Side-chain changes in a minibinder against RsfS

A tryptophan on a beta strand is the landmark of this site on RsfS, the ribosomal silencing factor from Bacillota. Hydrophobic side chains lie nearby, bordered by loops with polar and charged groups, and a helical binder of 94 residues rests against them.

Target sequence: MSFELAKRIATILDDKKAQGIEVIDISGISQLADYFIICSGTSSTHVKALADEVEFQIGGKDCETGFHKEGYGSATWVLLDYRDVIVHIFFGETRDFYNLEHLWTDGKKIDWKNH

Starting binder: GEEELIEIIEKLIKPLYEIAKGDEDKKELLKKIIGNYRQVLKEFPEELRELILKNFIITLIILEAAFKSGSEKLIERVKKKSDPEELLEFYRNR

Modelled complex:
Amino acid sequence: MSFELAKRIATILDDKKAQGIEVIDISGISQLADYFIICSGTSSTHVKALADEVEFQIGGKDCETGFHKEGYGSATWVLLDYRDVIVHIFFGETRDFYNLEHLWTDGKKIDWKNH
Amino acid sequence: GEEELIEIIEKLIKPLYEIAKGDEDKKELLKKIIGNYRQVLKEFPEELRELILKNFIITLIILEAAFKSGSEKLIERVKKKSDPEELLEFYRNR
Repeated sequence: MSFELAKRIATILDDKKAQGIEVIDISGISQLADYFIICSGTSSTHVKALADEVEFQIGGKDCETGFHKEGYGSATWVLLDYRDVIVHIFFGETRDFYNLEHLWTDGKKIDWKNH
Repeated sequence: GEEELIEIIEKLIKPLYEIAKGDEDKKELLKKIIGNYRQVLKEFPEELRELILKNFIITLIILEAAFKSGSEKLIERVKKKSDPEELLEFYRNR
């Protein structure tokens, strides 16, 4: 269930040219979610467009209540909370500064495209 | 390593206190979560410490979203999953 949602979101981001898409299984680290999806946009406008497209295709229909969007206005780090799946969309050096990908040295990067 | 994780935690905590300024319920929740994670870190061996710190970071990120949105559902989710018994049970099963 949550993997299929993560795969749908990653596919949407890929179709809209998000950079550096990573799907990471965090269920062994936290009970707050099963997956992180981390990606980058090329501009603040691109980050907003990525967030908008995910919300348009995923919102409400097959999602749990509890969706939350943060950081949209500044668009340097947008968070989309789909309960079991949390999406991080970065612009600029913010991705490197928080270095979220390195938090998962014992995490499981998922080959989401080949399923 | 661990030093990088602690630096990230400190960077996340400061804005949370600013958001909670003037709101005693949010201040109390933030202090409780910090204390709960300190307690859990004392209970487990060093090899689990990085995992616990990573979960702490995840919790603080989601807590910021909860504070900004005012979502009672998201606040309640964070409260429940940051309870010491929930955390201890999660890591005990590892």

All structures here are modeled, and every effect on binding is predicted from them rather than measured. Each mutant changes the binder and is compared with the parent, the best design up to that point.

The first mutant is N55D+I61M, both in helix 3. N55 touches target I29 and hydrogen-bonds to S30, while I61 rests on target W77 and L100. The pair is expected to reduce affinity. D55 keeps the hydrogen bond but leaves I29, and M61 adds target H88 to its contacts. The new charge or the more flexible methionine could be responsible.

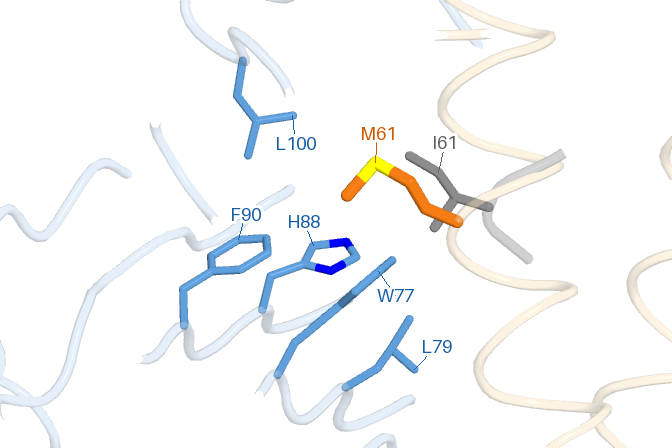
I61M near target W77, H88 and L100, with the old side chain gray, the new one orange and target residues blue. In every panel, a dashed line is a polar contact in that particular model; a bond that most other predictions lack is treated as absent in the text.

A65G removes a methyl group in helix 3 that lies against target E70. This change is expected to enhance affinity and becomes the parent. G65 only grazes target W77 and L79, but binder I62, E64 and L74 gain contacts with target F36, W77 and D81, respectively. Removing bulk probably lets the helix settle closer.

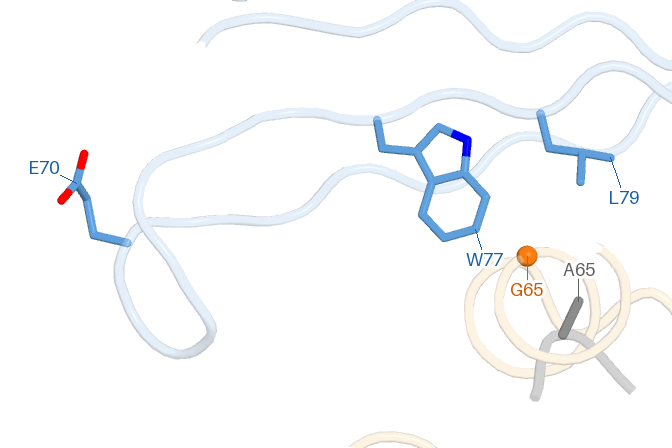
A65G with target E70, W77 and L79.

In helix 4, K81L replaces a lysine that lies against target Q31 and L32 and bonds to Q31 through its backbone. A large reduction in affinity is expected. Leucine touches both residues, but the backbone hydrogen bond disappears, as does the one from binder N55 to Q31. The loop may shift away from its polar partners.

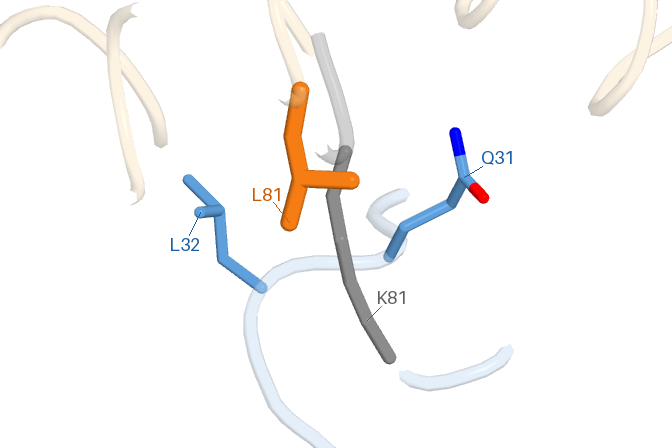
K81L beside target Q31 and L32.

E64Y alters a helix 3 glutamate that touches target W77 and hydrogen-bonds to Y98. Expected affinity is about the same. The tyrosine lies against target H68 and W77 without the bond to Y98, suggesting that this bond is dispensable.

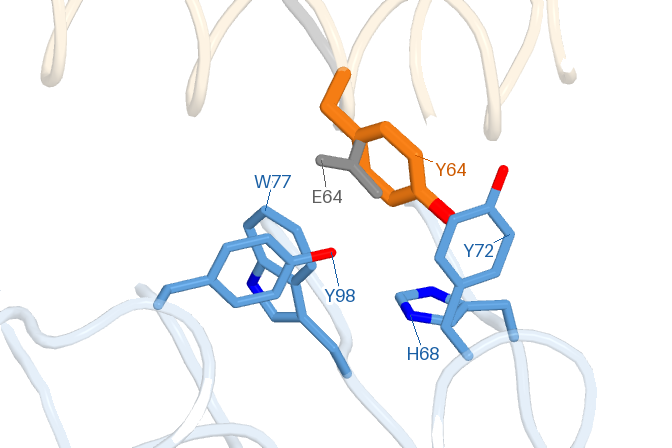
E64Y among target H68, W77 and Y98.

Earlier in helix 3, K54 touches target L103 and forms a salt bridge with D106. K54Y is expected to leave affinity essentially unchanged. The ring meets target H102 and L103, and binder L74 picks up target L79. The lost bridge may be worth little, as is common for ion pairs near solvent.

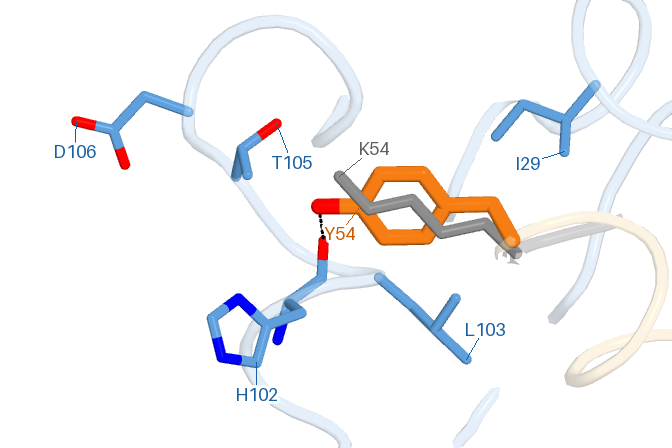
K54Y with target H102, L103 and D106.

I62Q changes a helix 3 isoleucine seated on target L32 and F36. The mutant is expected to reduce affinity. Glutamine instead touches target L79 and I86 and hydrogen-bonds to H88, while binder T59 loses target L32. New contacts elsewhere do not compensate, perhaps because a long polar side chain is costly to bury here and abandons L32.

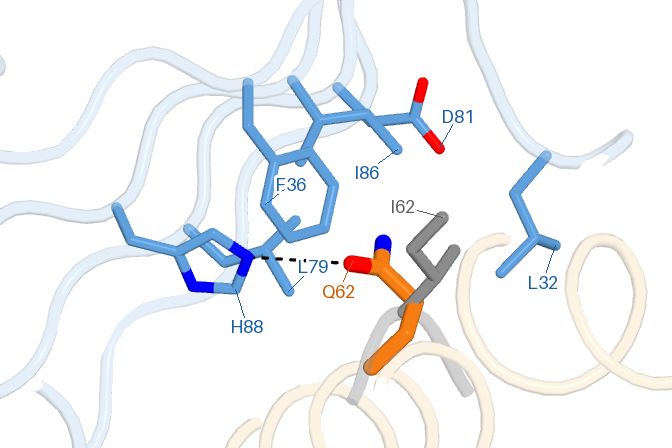
I62Q among target L32, F36, L79, I86 and H88.

In helix 5, L87S shortens a leucine that only brushes target Q31. Affinity is expected to fall. Serine makes equally little contact, while binder N55 loses target S30 and binder V78 gains target L32. The direct contacts do not explain the result; leucine may support the binder's own fold.

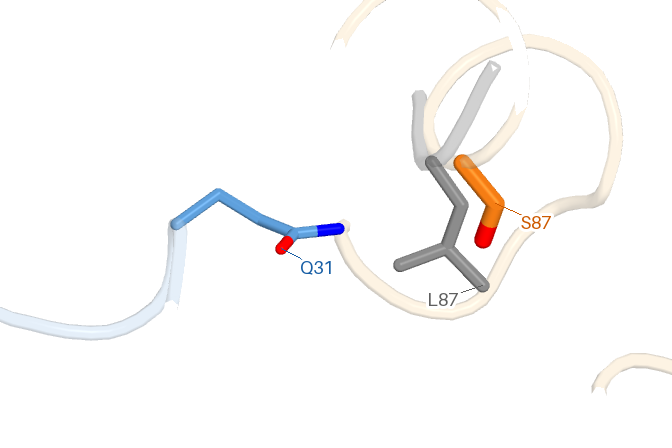
L87S near target Q31.

L74E substitutes an acid for the helix 4 leucine lying against target D81. It is expected to reduce affinity sharply. E74 sits close to the like charge of D81, binder R77 loses its salt bridge to that aspartate, and binder I62 leaves target F36. Repulsion is the likely cause.

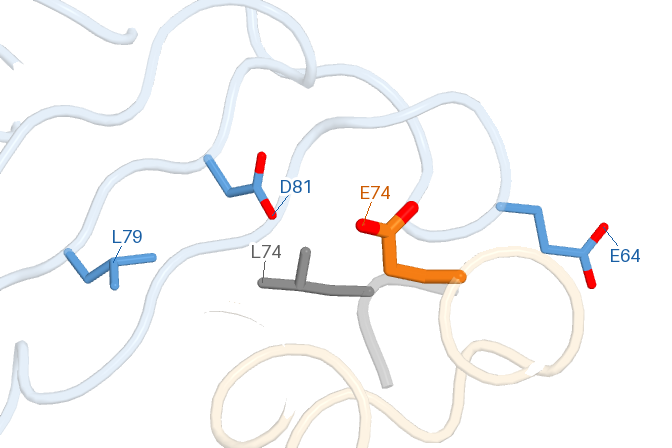
L74E with target E64, L79 and D81.

L74Y+R77W changes the same leucine along with binder R77, which pairs with target D81 and lies against target R83 despite their shared charge. Here the expected loss of affinity is large. Y74 still touches D81, but the new tryptophan rests on target L32 and the salt bridge is gone. That loss may matter, although crowding by either ring is also possible.

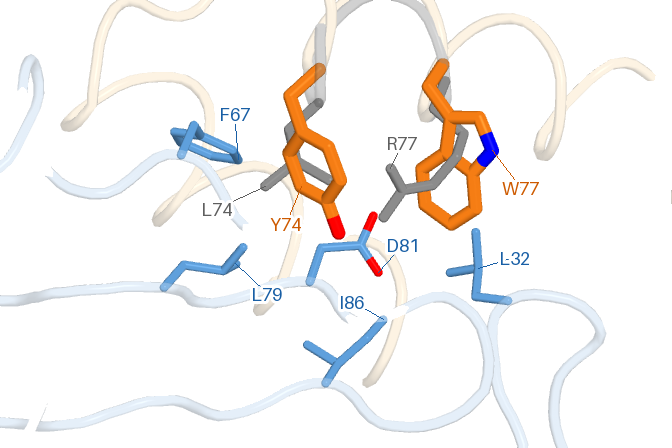
L74Y+R77W near target L32, L79 and D81, with the old binder laid onto the new pose.

Y37H+T59L combines a helix 2 position that grazes target Q31 with a helix 3 position resting on target L32. Together they are expected to reduce affinity. H37 makes no lasting contact, and L59 stays on L32. Binder N55 and K81 lose their hydrogen bonds to Q31, though binder E86 gains one, and binder I61 leaves target W77. Either change might have disturbed the fit.

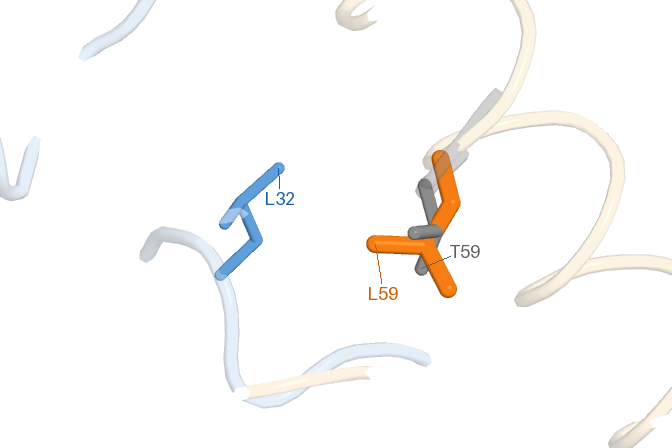
T59L beside target L32.

K54H returns to the lysine paired with target D106 and touching L103. No appreciable change in affinity is expected. Histidine hydrogen-bonds to the backbone of target L103 instead. With tyrosine also tolerated, the position appears not to require a salt bridge.

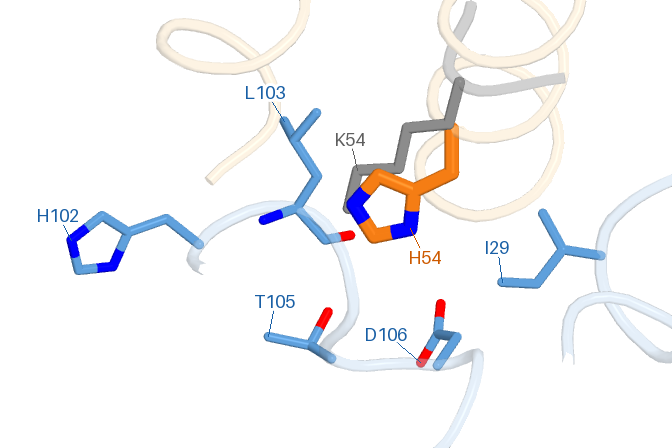
K54H with target H102, L103 and D106.

K11F+V78L enlarges two residues with marginal contacts, K11 in helix 1 near target F97 and V78 in helix 4 near target L32. Lower affinity is expected. Both replacements now rest against those neighbors, but binder L74 loses target D81. The added bulk may displace helix 4, though neither change can be singled out.

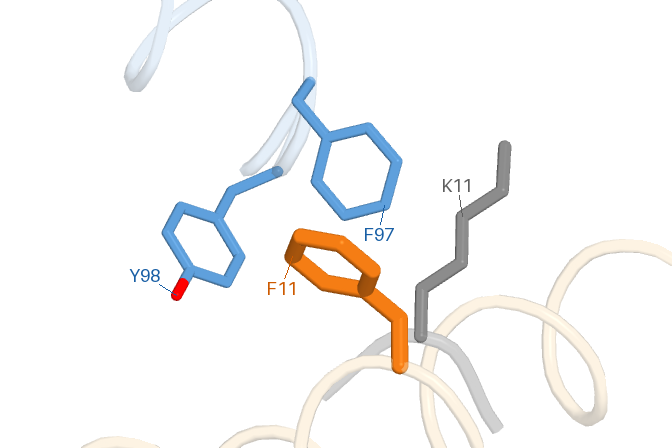
K11F near target F97 and Y98.

I61G+L87R replaces the isoleucine on target W77 and L100 and the leucine grazing target Q31. This combination is expected to reduce affinity greatly. G61 has no persistent contact, R87 remains peripheral, and binder N55 loses target S30. An emptied hydrophobic space is a plausible cause, but L87S was unfavorable alone, so position 87 may contribute.

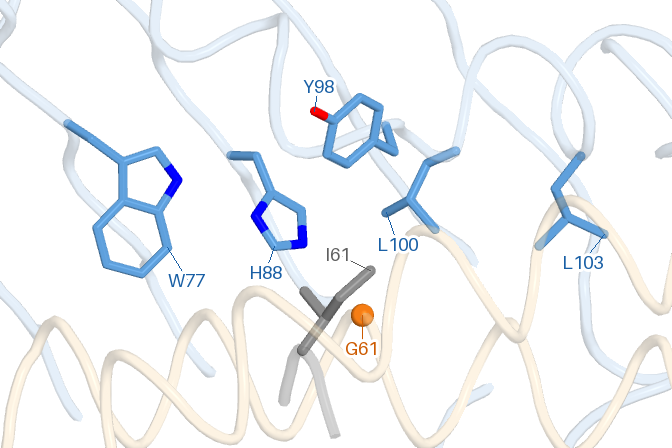
I61G among target W77, H88, L100 and L103.

E64V revisits the binder glutamate that contacts target W77 and Y98. Affinity is expected to hold steady. Valine retains W77 without the hydrogen bond, and binder I61 gains target F36. Every residue tried at position 64 touches the tryptophan, which may be all that is needed.

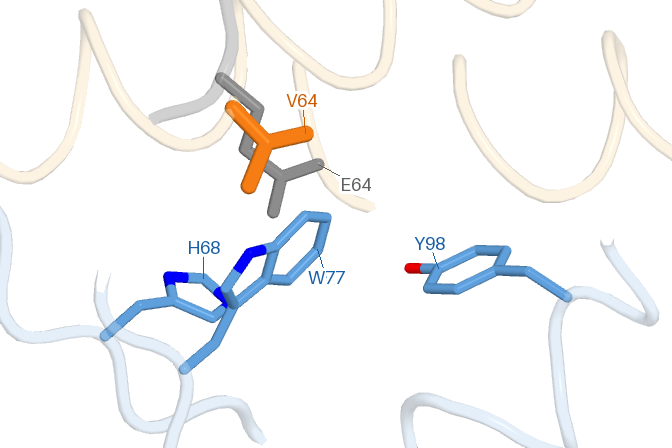
E64V with target H68, W77 and Y98.

At the end of helix 3, S69N replaces a serine in faint contact with target E64, T65 and G66. It is expected to enhance affinity and is carried forward. Asparagine hydrogen-bonds to the backbone of target W77 and L79 and touches V78 and L79, while binder L74 also gains L79. Its amide, both donor and acceptor, probably satisfies exposed backbone groups on the strand that serine cannot reach.

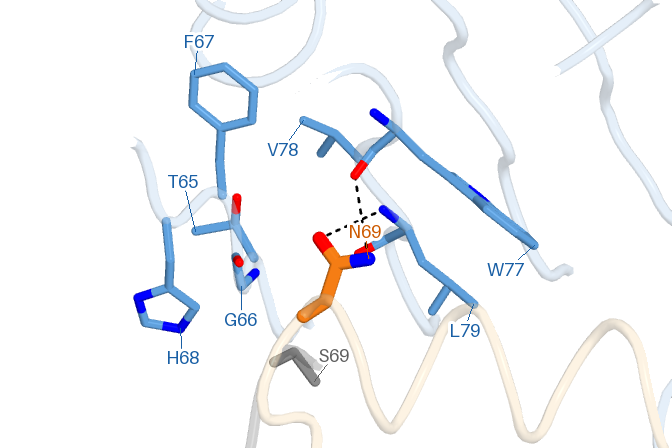
S69N beside target W77, V78 and L79.

S71L+R94Q changes two loop residues. S71 has no stable contact, whereas R94 lies against target G28 and hydrogen-bonds to its backbone. Enhanced affinity is expected, and this mutant becomes the parent. L71 nestles against target E64, T65 and L79, while Q94 only skims G28; binder N55 and L74 lose target S30 and L79, respectively. The leucine's new packing is the likelier benefit, but the changes are not tested separately.

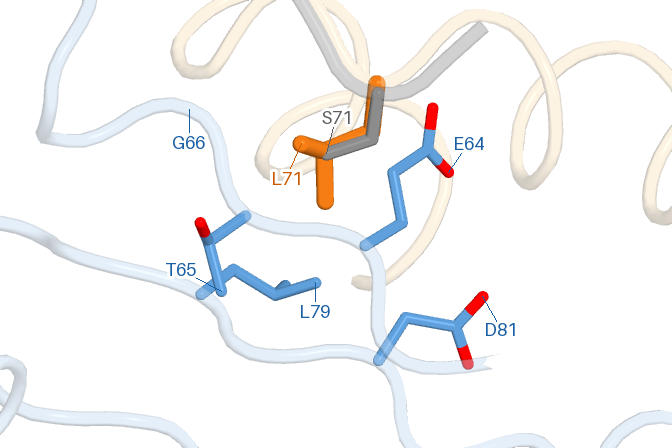
S71L with target E64, T65 and L79.

E50K reverses the charge of a helix 3 residue with no lasting target contact. Expected affinity stays much as it was. The lysine finds no partner either, presumably lying too far away to matter.

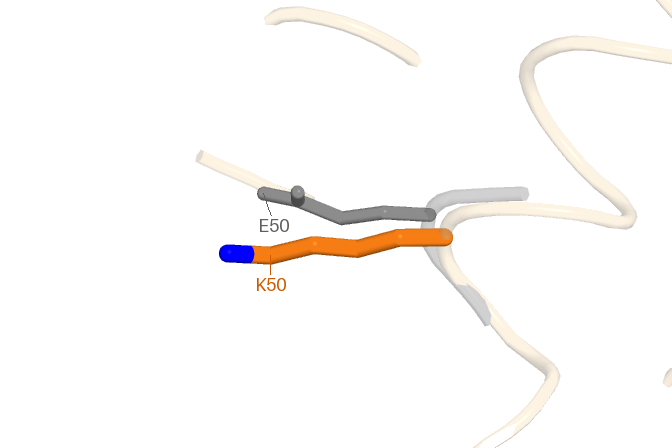
E50K, with no target residue close enough to be drawn.

I62T alters the isoleucine that now touches target L32, F36 and I86. It is expected to have little effect on affinity. Threonine retains only L32, binder T59 loses that residue, and binder N55 trades its bond to target Q31 for one to S30. Unlike glutamine, tested in an earlier parent, threonine keeps a compact branched shape, which may explain the tolerance.

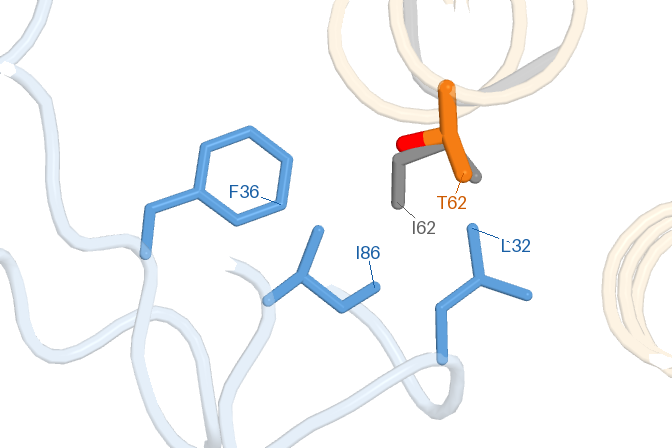
I62T among target L32, F36 and I86.

The best design overall is A65G+S69N+S71L+R94Q, which is expected to enhance affinity greatly relative to the starting binder.

Final binder: GEEELIEIIEKLIKPLYEIAKGDEDKKELLKKIIGNYRQVLKEFPEELRELILKNFIITLIILEGAFKNGLEKLIERVKKKSDPEELLEFYRNQ

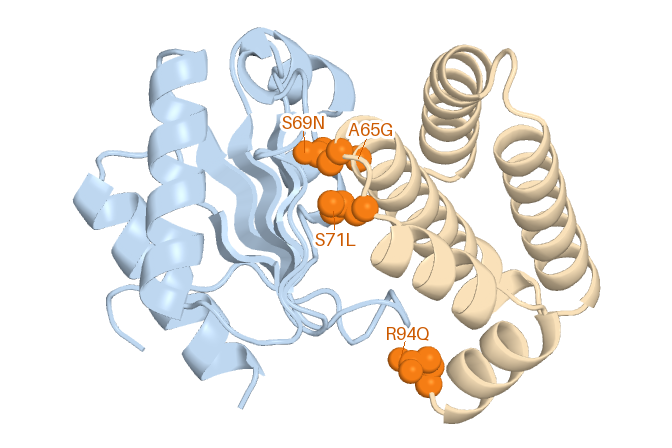
The final complex, with the target pale blue, the binder pale orange and side chains that differ from the start as orange spheres.

The predictions favor a binder whose third helix covers the target's hydrophobic surface with branched side chains. Binder I58, never varied, contacts target I26, I29, F36 and W104; I61 covers target W77 and L100; and position 62 meets target L32 with isoleucine or threonine. Beside the target strand, the preferred residues are glycine at binder position 65, asparagine at 69 to bond with the backbone, and probably leucine at 71 to cover target L79. In helix 4, the models favor keeping L74 and R77 beside target D81, and K81 against target Q31 and L32.

Binder positions 50, 54 and 64 accept the substitutions tried with little predicted effect. The predictions argue against an acid facing target D81, glutamine at binder position 62, leucine at 81 and serine at 87. Paired changes also counsel caution about emptying position 61 or adding bulk to helix 4, where a new hydrophobic contact does not by itself bring higher expected affinity.